Q: What is the starting design, and how does it sit on its target?

A: The target is a putative pre-16S rRNA nuclease from Betaproteobacteria, possibly just one domain of it. The binder is a 68-residue minibinder with two helices. All structures and binding outcomes here come from computation, and none is an experimental measurement.

Q: Take these as the sequences.

Target: MVLLPRPDWPLPQQGYALGFDFGEQRLGVAGGDLGLALATPLTVIDSAVNDTRFARIAELIAEWQPVWLVVGQPAYPDGQAHPVAALARKFGQRLSGRFNLPVAWVDESYTSNIASQLLHEQHARPRRQKGRLDQLAAQQILQAFFDHYPPIVPPSGSDKEPNHAVSG

Starting binder: HRERRRRRRRELFRTAMKIDYRLRELSQDIRENGDDDDDEEVLRILEELEKKVDTILDLIRQEEEEDQ

Co-folded model of the target and the binder:
Amino acid sequence: MVLLPRPDWPLPQQGYALGFDFGEQRLGVAGGDLGLALATPLTVIDSAVNDTRFARIAELIAEWQPVWLVVGQPAYPDGQAHPVAALARKFGQRLSGRFNLPVAWVDESYTSNIASQLLHEQHARPRRQKGRLDQLAAQQILQAFFDHYPPIVPPSGSDKEPNHAVSG
Amino acid sequence: HRERRRRRRRELFRTAMKIDYRLRELSQDIRENGDDDDDEEVLRILEELEKKVDTILDLIRQEEEEDQ
Repeated sequence: MVLLPRPDWPLPQQGYALGFDFGEQRLGVAGGDLGLALATPLTVIDSAVNDTRFARIAELIAEWQPVWLVVGQPAYPDGQAHPVAALARKFGQRLSGRFNLPVAWVDESYTSNIASQLLHEQHARPRRQKGRLDQLAAQQILQAFFDHYPPIVPPSGSDKEPNHAVSG
Repeated sequence: HRERRRRRRRELFRTAMKIDYRLRELSQDIRENGDDDDDEEVLRILEELEKKVDTILDLIRQEEEEDQ
């Protein structure tokens, strides 16, 4: 689990978090509080258009006032690069630049057994699922963030941002 | 110390209540509008989460009563 921080930000240790399952057609959204350590599905943003997505995310941020944003990074089980991973990384970078909140990466291979199956199926068949599986995938991503908190913070002044999720 | 703990507990309770409401709203939508086998697995998972949230709410209520 890797943080995409601005280097001078203190890491929030309490508060609400929003988690995202990035897809090209839809964004799954989950929420939870670090103190409760339980993630739950919230909604799906059914749009491929960035302006629409970020307007909806801004509304969620206003409603829940999160201190963390969390993005899943798609990965094959053996660590091979996933085609969507670069797009998900760009999405997380845009979140960081637009909302001035810390963003953490979670490797989707660290989710639970059931959610891992749902995440793989969601990426393979996005149009058949009406966003319900997307929300659950986001829930599993955010739950992994809670389970492995705190994230690894890259050294200040480094230009390295790993493409992979949390390493233990 | 005691006042900071009570304030945090009230914030967590409020958050847990919002989560519970959204979770039950999603479950109800699936029960009313769901129509395939994938929706049953989703509903089962949501019901497990609902039970966890209910347990959290009960624990917070117990702590609130003990501090009165």

Which parts meet?

A: The binder's first helix runs across target strand residues Y16 and T40 to L42, also reaching W64 and E63. Its second helix lies against target L38, I114, L136 and Q139. Binder aspartates pair with target R128 and R132. Each round alters the incumbent, the best design so far, and substitutions always refer to the binder.

Q: Round 1 makes L12E and I45H. What happens?

A: L12, in the first helix, packs against target D33 and L36, and I45, in the second, against target I114 and L136. The pair is computed to be strongly favorable and becomes the incumbent. H45 keeps L136 and hydrogen-bonds to target Q139, which may suit this partly polar patch. E12 keeps L36 but sits near the like charge of D33. Neither substitution can be credited alone.

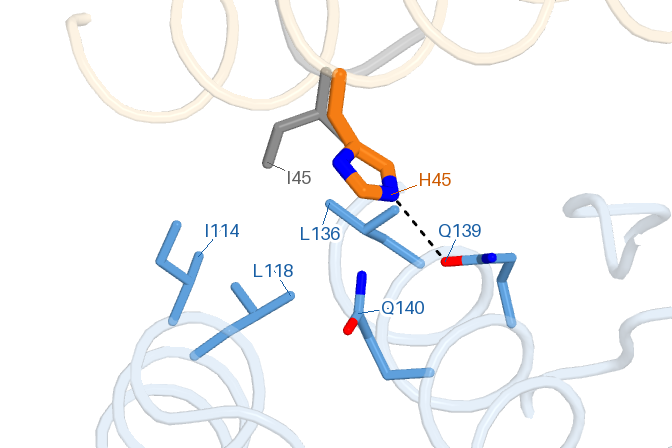
I45H beside target I114, L136 and Q139, with the old side chain gray, the new one orange and target residues blue. Throughout, dashed lines are the polar contacts of just the one model drawn; the text follows the consensus of the predictions, so the two can differ.

Q: Round 2 tries H45S and I56W?

A: H45 holds target L136 and Q139, while I56, farther along the second helix, rests on target L36 and L38. The change is predicted to be very harmful. S45 makes no steady contact, probably being too short, and bulky W56 trades L38 for target D33.

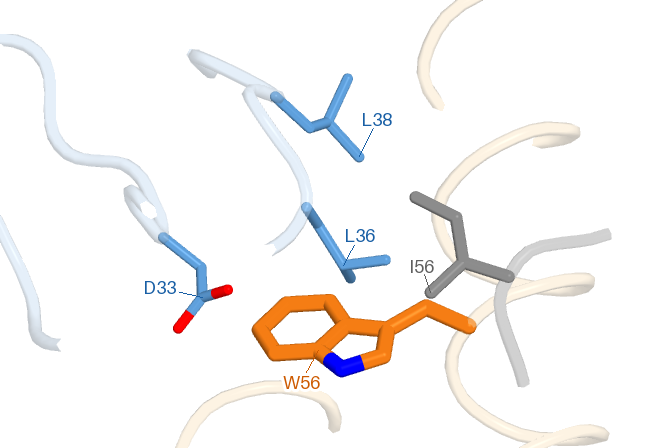
I56W with target D33, L36 and L38.

Q: What about R22Y with L49E in round 3?

A: R22, in the first helix, packs on target L42 and hydrogen-bonds to its backbone. L49, in the second, packs on target T40 and Q139. The result is computed to be unfavorable. Y22 keeps L42, adds target W64 and hydrogen-bonds to target E63. E49 has only a hydrogen bond to Q139, so lost nonpolar packing may be the cost.

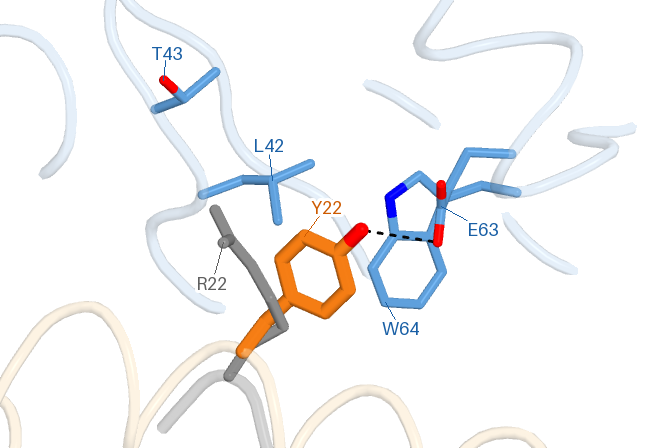
R22Y with target L42, E63 and W64.

Q: Round 4 pairs R8E with H45Y.

A: R8, early in the first helix, hydrogen-bonds to target Q14, and H45 meets target L136 and Q139. The pair is predicted to be harmless, with no gain, so the incumbent stays. E8 only grazes Q14. Y45 preserves both histidine contacts and adds target I114, suggesting that another polar ring can serve here.

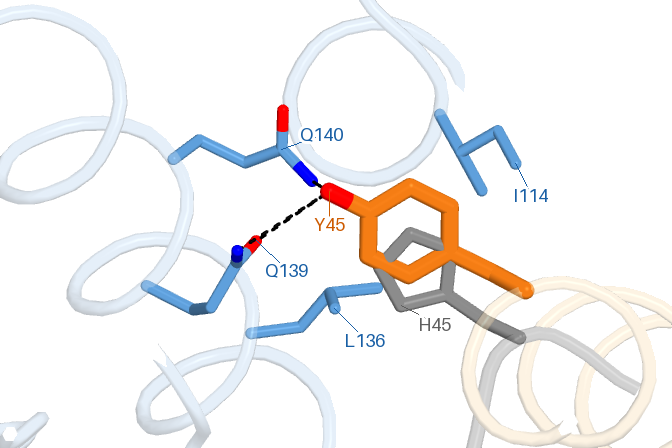
H45Y with target I114, L136 and Q139.

Q: And K18S with H45T in round 5?

A: K18, in the first helix, forms a salt bridge with target E63 and lies against W64. H45 still spans target L136 and Q139. This is computed to be highly unfavorable. The shorter residues keep W64 and L136 but lose both polar links, and either loss could matter.

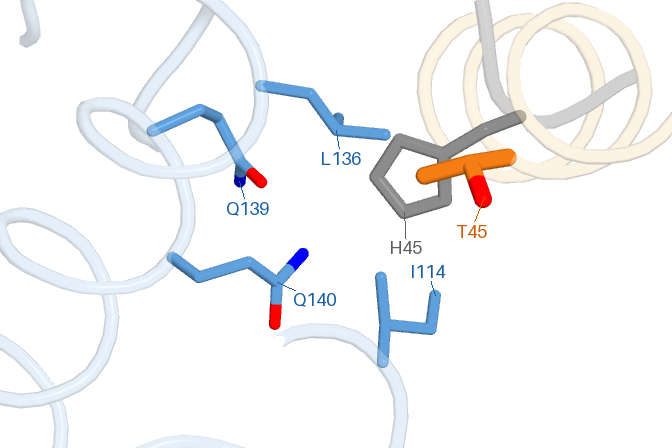
H45T with target L136, Q139 and Q140.

Q: Round 6 brings L49M and K52I.

A: On the second helix, L49 touches target T40 and Q139, and K52 touches target L38. The substitutions are predicted to be harmful. Their contacts persist, and M49 adds target P41, although binder V53 loses L38. These shifts offer no clear explanation.

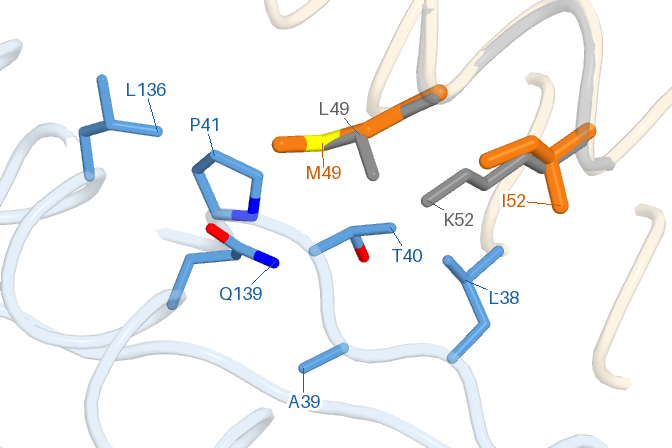
L49M and K52I with target L38, T40, P41 and Q139.

Q: How do R22Q and N33Q fare in round 7?

A: R22 contacts target L42, while N33, ending the first helix, only brushes target K130 and R132. The pair is computed to be neutral and is not kept. Q22 packs on L42 and target W64, and Q33 stays peripheral. Position 22 apparently needs no positive charge.

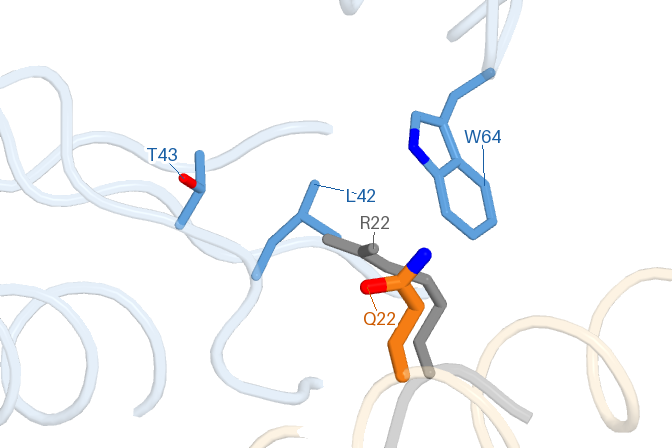
R22Q with target L42 and W64.

Q: Round 8 tests A16V and D36N.

A: A16, in the first helix, hardly reaches target L36. Binder D36, in the connecting loop, pairs with target R128. The change is predicted to be harmless, leaving the incumbent in place. V16 remains marginal, and N36 hydrogen-bonds to target Q129, perhaps offsetting the lost salt bridge.

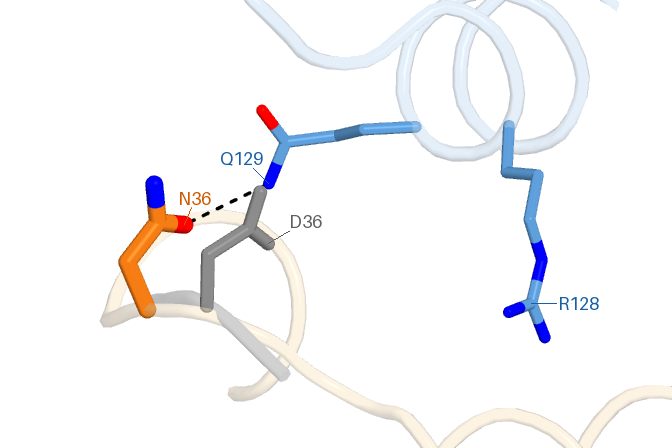
D36N with target R128 and Q129.

Q: What do D39E and V53Q do in round 9?

A: Both sit in the second helix, D39 in a salt bridge with target R132 and V53 against target L38. Together they are computed to be very unfavorable. E39 retains the bridge, but Q53 nearly loses L38. A polar amide may suit that leucine poorly, though the longer acid could also contribute.

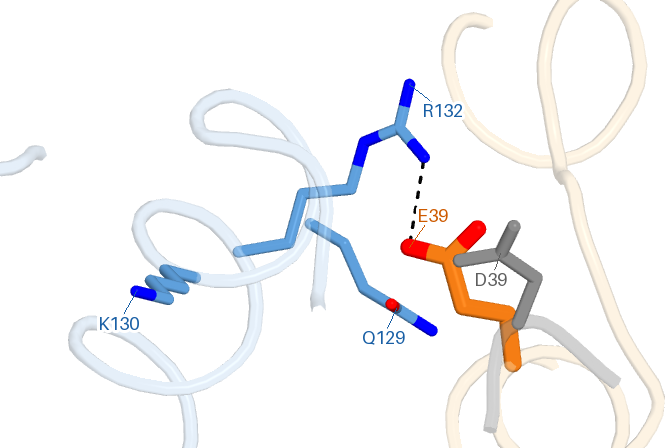
D39E with target Q129 and R132.

Q: Round 10 makes T15S and I30V.

A: These first-helix residues pack on target Y16 and R132, respectively. The pair is predicted to be helpful and joins the incumbent. S15 hydrogen-bonds to target Y16 and D33, V30 keeps R132, and binder I19 gains target G32 and L38. The smaller side chains may let the helix settle better, but their effects are not separated.

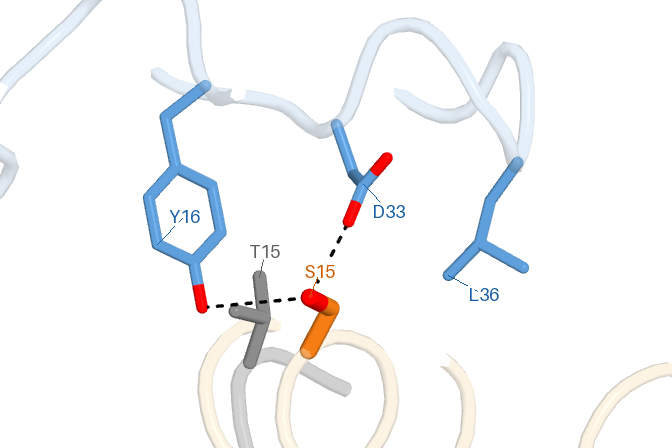
T15S with target Y16, D33 and L36.

Q: Round 11 combines L23H and L49E.

A: L23, in the first helix, now skims target T40 and P41, while L49 packs on target Q139. The outcome is computed to be strongly unfavorable. H23 hydrogen-bonds to T40 and the backbone of target A39, and E49 to Q139. Binder L46 and K52 lose their packing on the target, so the new bonds may come at the expense of nonpolar fit.

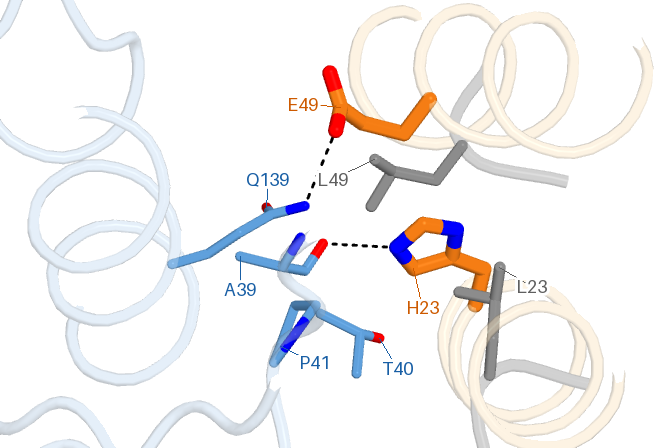
L23H and L49E with target A39, T40, P41 and Q139.

Q: What if round 12 puts R22Y with L23H?

A: R22 now touches target L42 and pairs with E63, while L23 lightly contacts target T40 and P41. This combination is predicted to be harmful. Y22 meets L42, E63 and target W64, and H23 makes a backbone hydrogen bond with T40. Binder L49 and I56 lose contacts. Histidine at 23 has now accompanied two setbacks, making it a suspect.

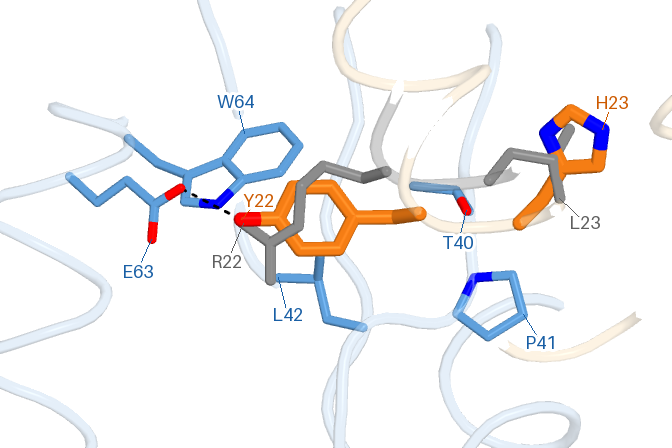
R22Y and L23H with target T40, L42, E63 and W64.

Q: Round 13 tries E12K and D38Y.

A: E12 rests on target L36. Binder D38, early in the second helix, pairs with target R125 and touches L133. The pair is computed to be neutral, and the incumbent stands. K12 keeps L36, suggesting that charge matters little there. Y38 spreads over target L118, Q122, R125, Q129 and L133, perhaps only compensating for the lost bridge.

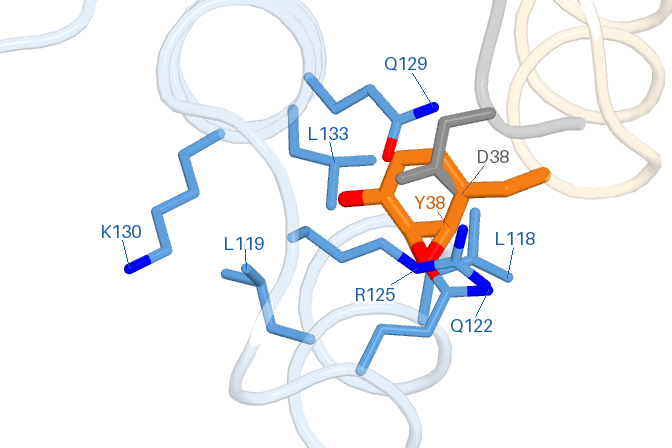
D38Y with target L118, Q122, R125, Q129 and L133.

Q: And R22Y with V42I in round 14?

A: R22 contacts target L42 and E63, and binder V42, in the second helix, packs on target L133. The result is computed to be favorable, and both are carried forward. Y22 keeps L42, adds target W64 and hydrogen-bonds to E63. I42 reaches target L136 as well as L133, plausibly filling a hydrophobic gap. Tyrosine made the same contacts in two rejected rounds, so its partner substitution seems to matter.

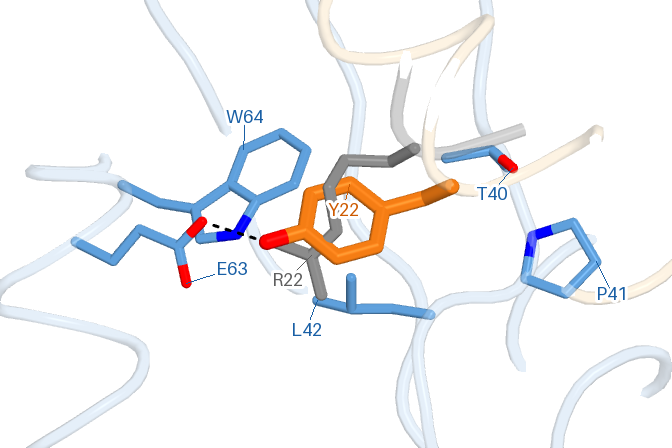
R22Y with target L42, E63 and W64.

Q: Round 15 makes R8V and V30R.

A: R8 now scarcely meets target Q14, while V30 lies against target R132. The change is predicted to be severely harmful. No reliable bound arrangement emerges, so new contacts cannot be assigned. Repulsion between R30 and the target's nearby basic residues is one possible cause.

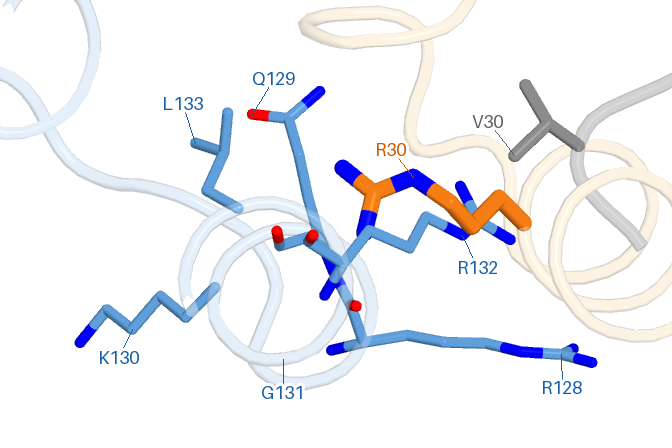
V30R laid onto the incumbent's pose, near target R128, K130 and R132.

Q: What about Y22T and L23M in round 16?

A: Y22 engages target L42, E63 and W64, and L23 has a backbone hydrogen bond with target T40. The pair is computed to be highly unfavorable. T22 retains only L42, M23 packs on target T40 and P41, and binder S15 loses target Y16. Threonine may be too short, though methionine could share the blame.

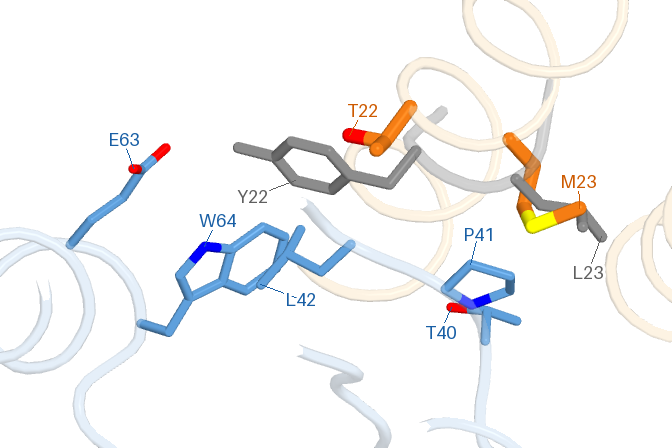
Y22T and L23M with target T40, P41, L42, E63 and W64.

Q: Round 17 tests K18R and D39S.

A: K18 packs on target Y16 and W64 and pairs with E63. D39 bonds to target Q129 and R132. The substitutions are predicted to be very harmful. R18 keeps E63 and W64, but both it and binder S15 lose Y16. S39 keeps Q129 and gives up the salt bridge. Either disruption might be responsible.

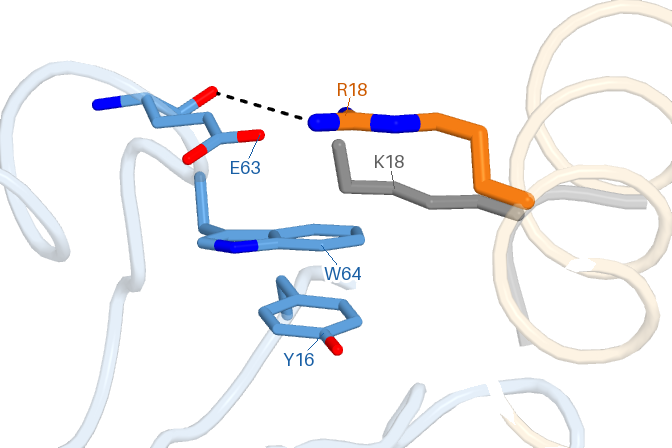
K18R with target Y16, E63 and W64.

Q: How do Y22H and I56V fare in round 18?

A: Y22 meets target L42, E63 and W64, and I56 touches target L38. The pair is predicted to be harmless but is not adopted. H22 still covers L42 and W64, and V56 keeps L38. The hydrogen bond to E63 thus looks dispensable.

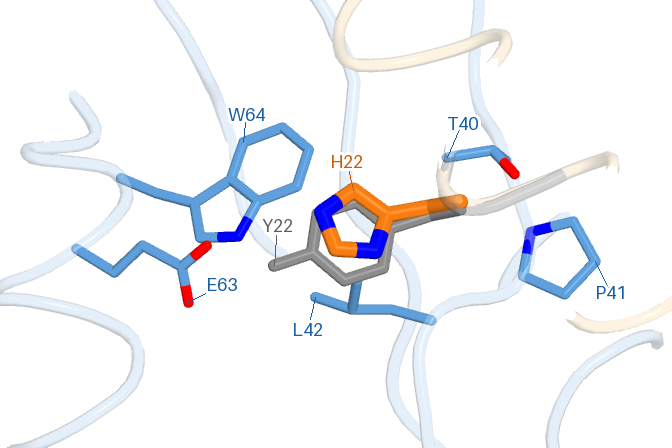
Y22H with target L42, E63 and W64.

Q: Round 19 pairs K18R with D29Y.

A: K18 contacts target Y16, E63 and W64, while D29, in the first helix, forms a salt bridge with target R132. This is computed to be strongly unfavorable. R18 again loses Y16, and Y29 packs on R132 without a complementary charge. Both arginine variants also remove an acid facing R132, so the cause remains ambiguous.

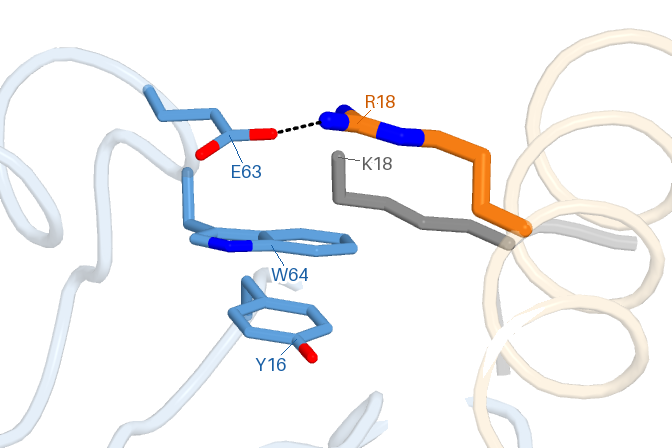
K18R with target Y16, E63 and W64.

Q: Which design comes out best?

A: The round 14 design, carrying L12E, T15S, R22Y, I30V, V42I and I45H. Its predicted binding is far better than the starting design's, and its interface is modelled with confidence.

Final binder: HRERRRRRRREEFRSAMKIDYYLRELSQDVRENGDDDDDEEILRHLEELEKKVDTILDLIRQEEEEDQ

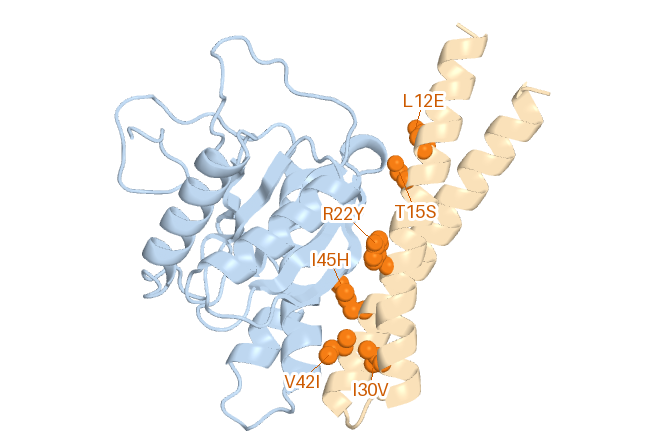
The final complex, with the target pale blue, the binder pale orange and side chains that differ from the start as orange spheres.

Q: What does this target want from a binder?

A: With the caution that substitutions always came in pairs, the predictions favor a small hydroxyl at binder position 15 for target Y16 and D33, and lysine at 18 for target Y16, E63 and W64. Position 22 suits a ring or long side chain against target L42. Aspartates at 29 and 39 complement target R132, with a small nonpolar residue at 30.

They also favor a polar ring at 45, beside target L136, Q139 and Q140, and aliphatic packing elsewhere: isoleucine at 19 on the target's strands and at 42 on target L133 and L136, leucine at 23 and 49, and compact residues at 53 and 56 on target L38. Positions 12, 36 and 38 appear more tolerant.

The predictions discourage serine or threonine at 45, threonine at 22, arginine at 30, tryptophan at 56, replacing K18 or the acids facing target R132, and polar residues at 23, 49 or 53, even where these add hydrogen bonds.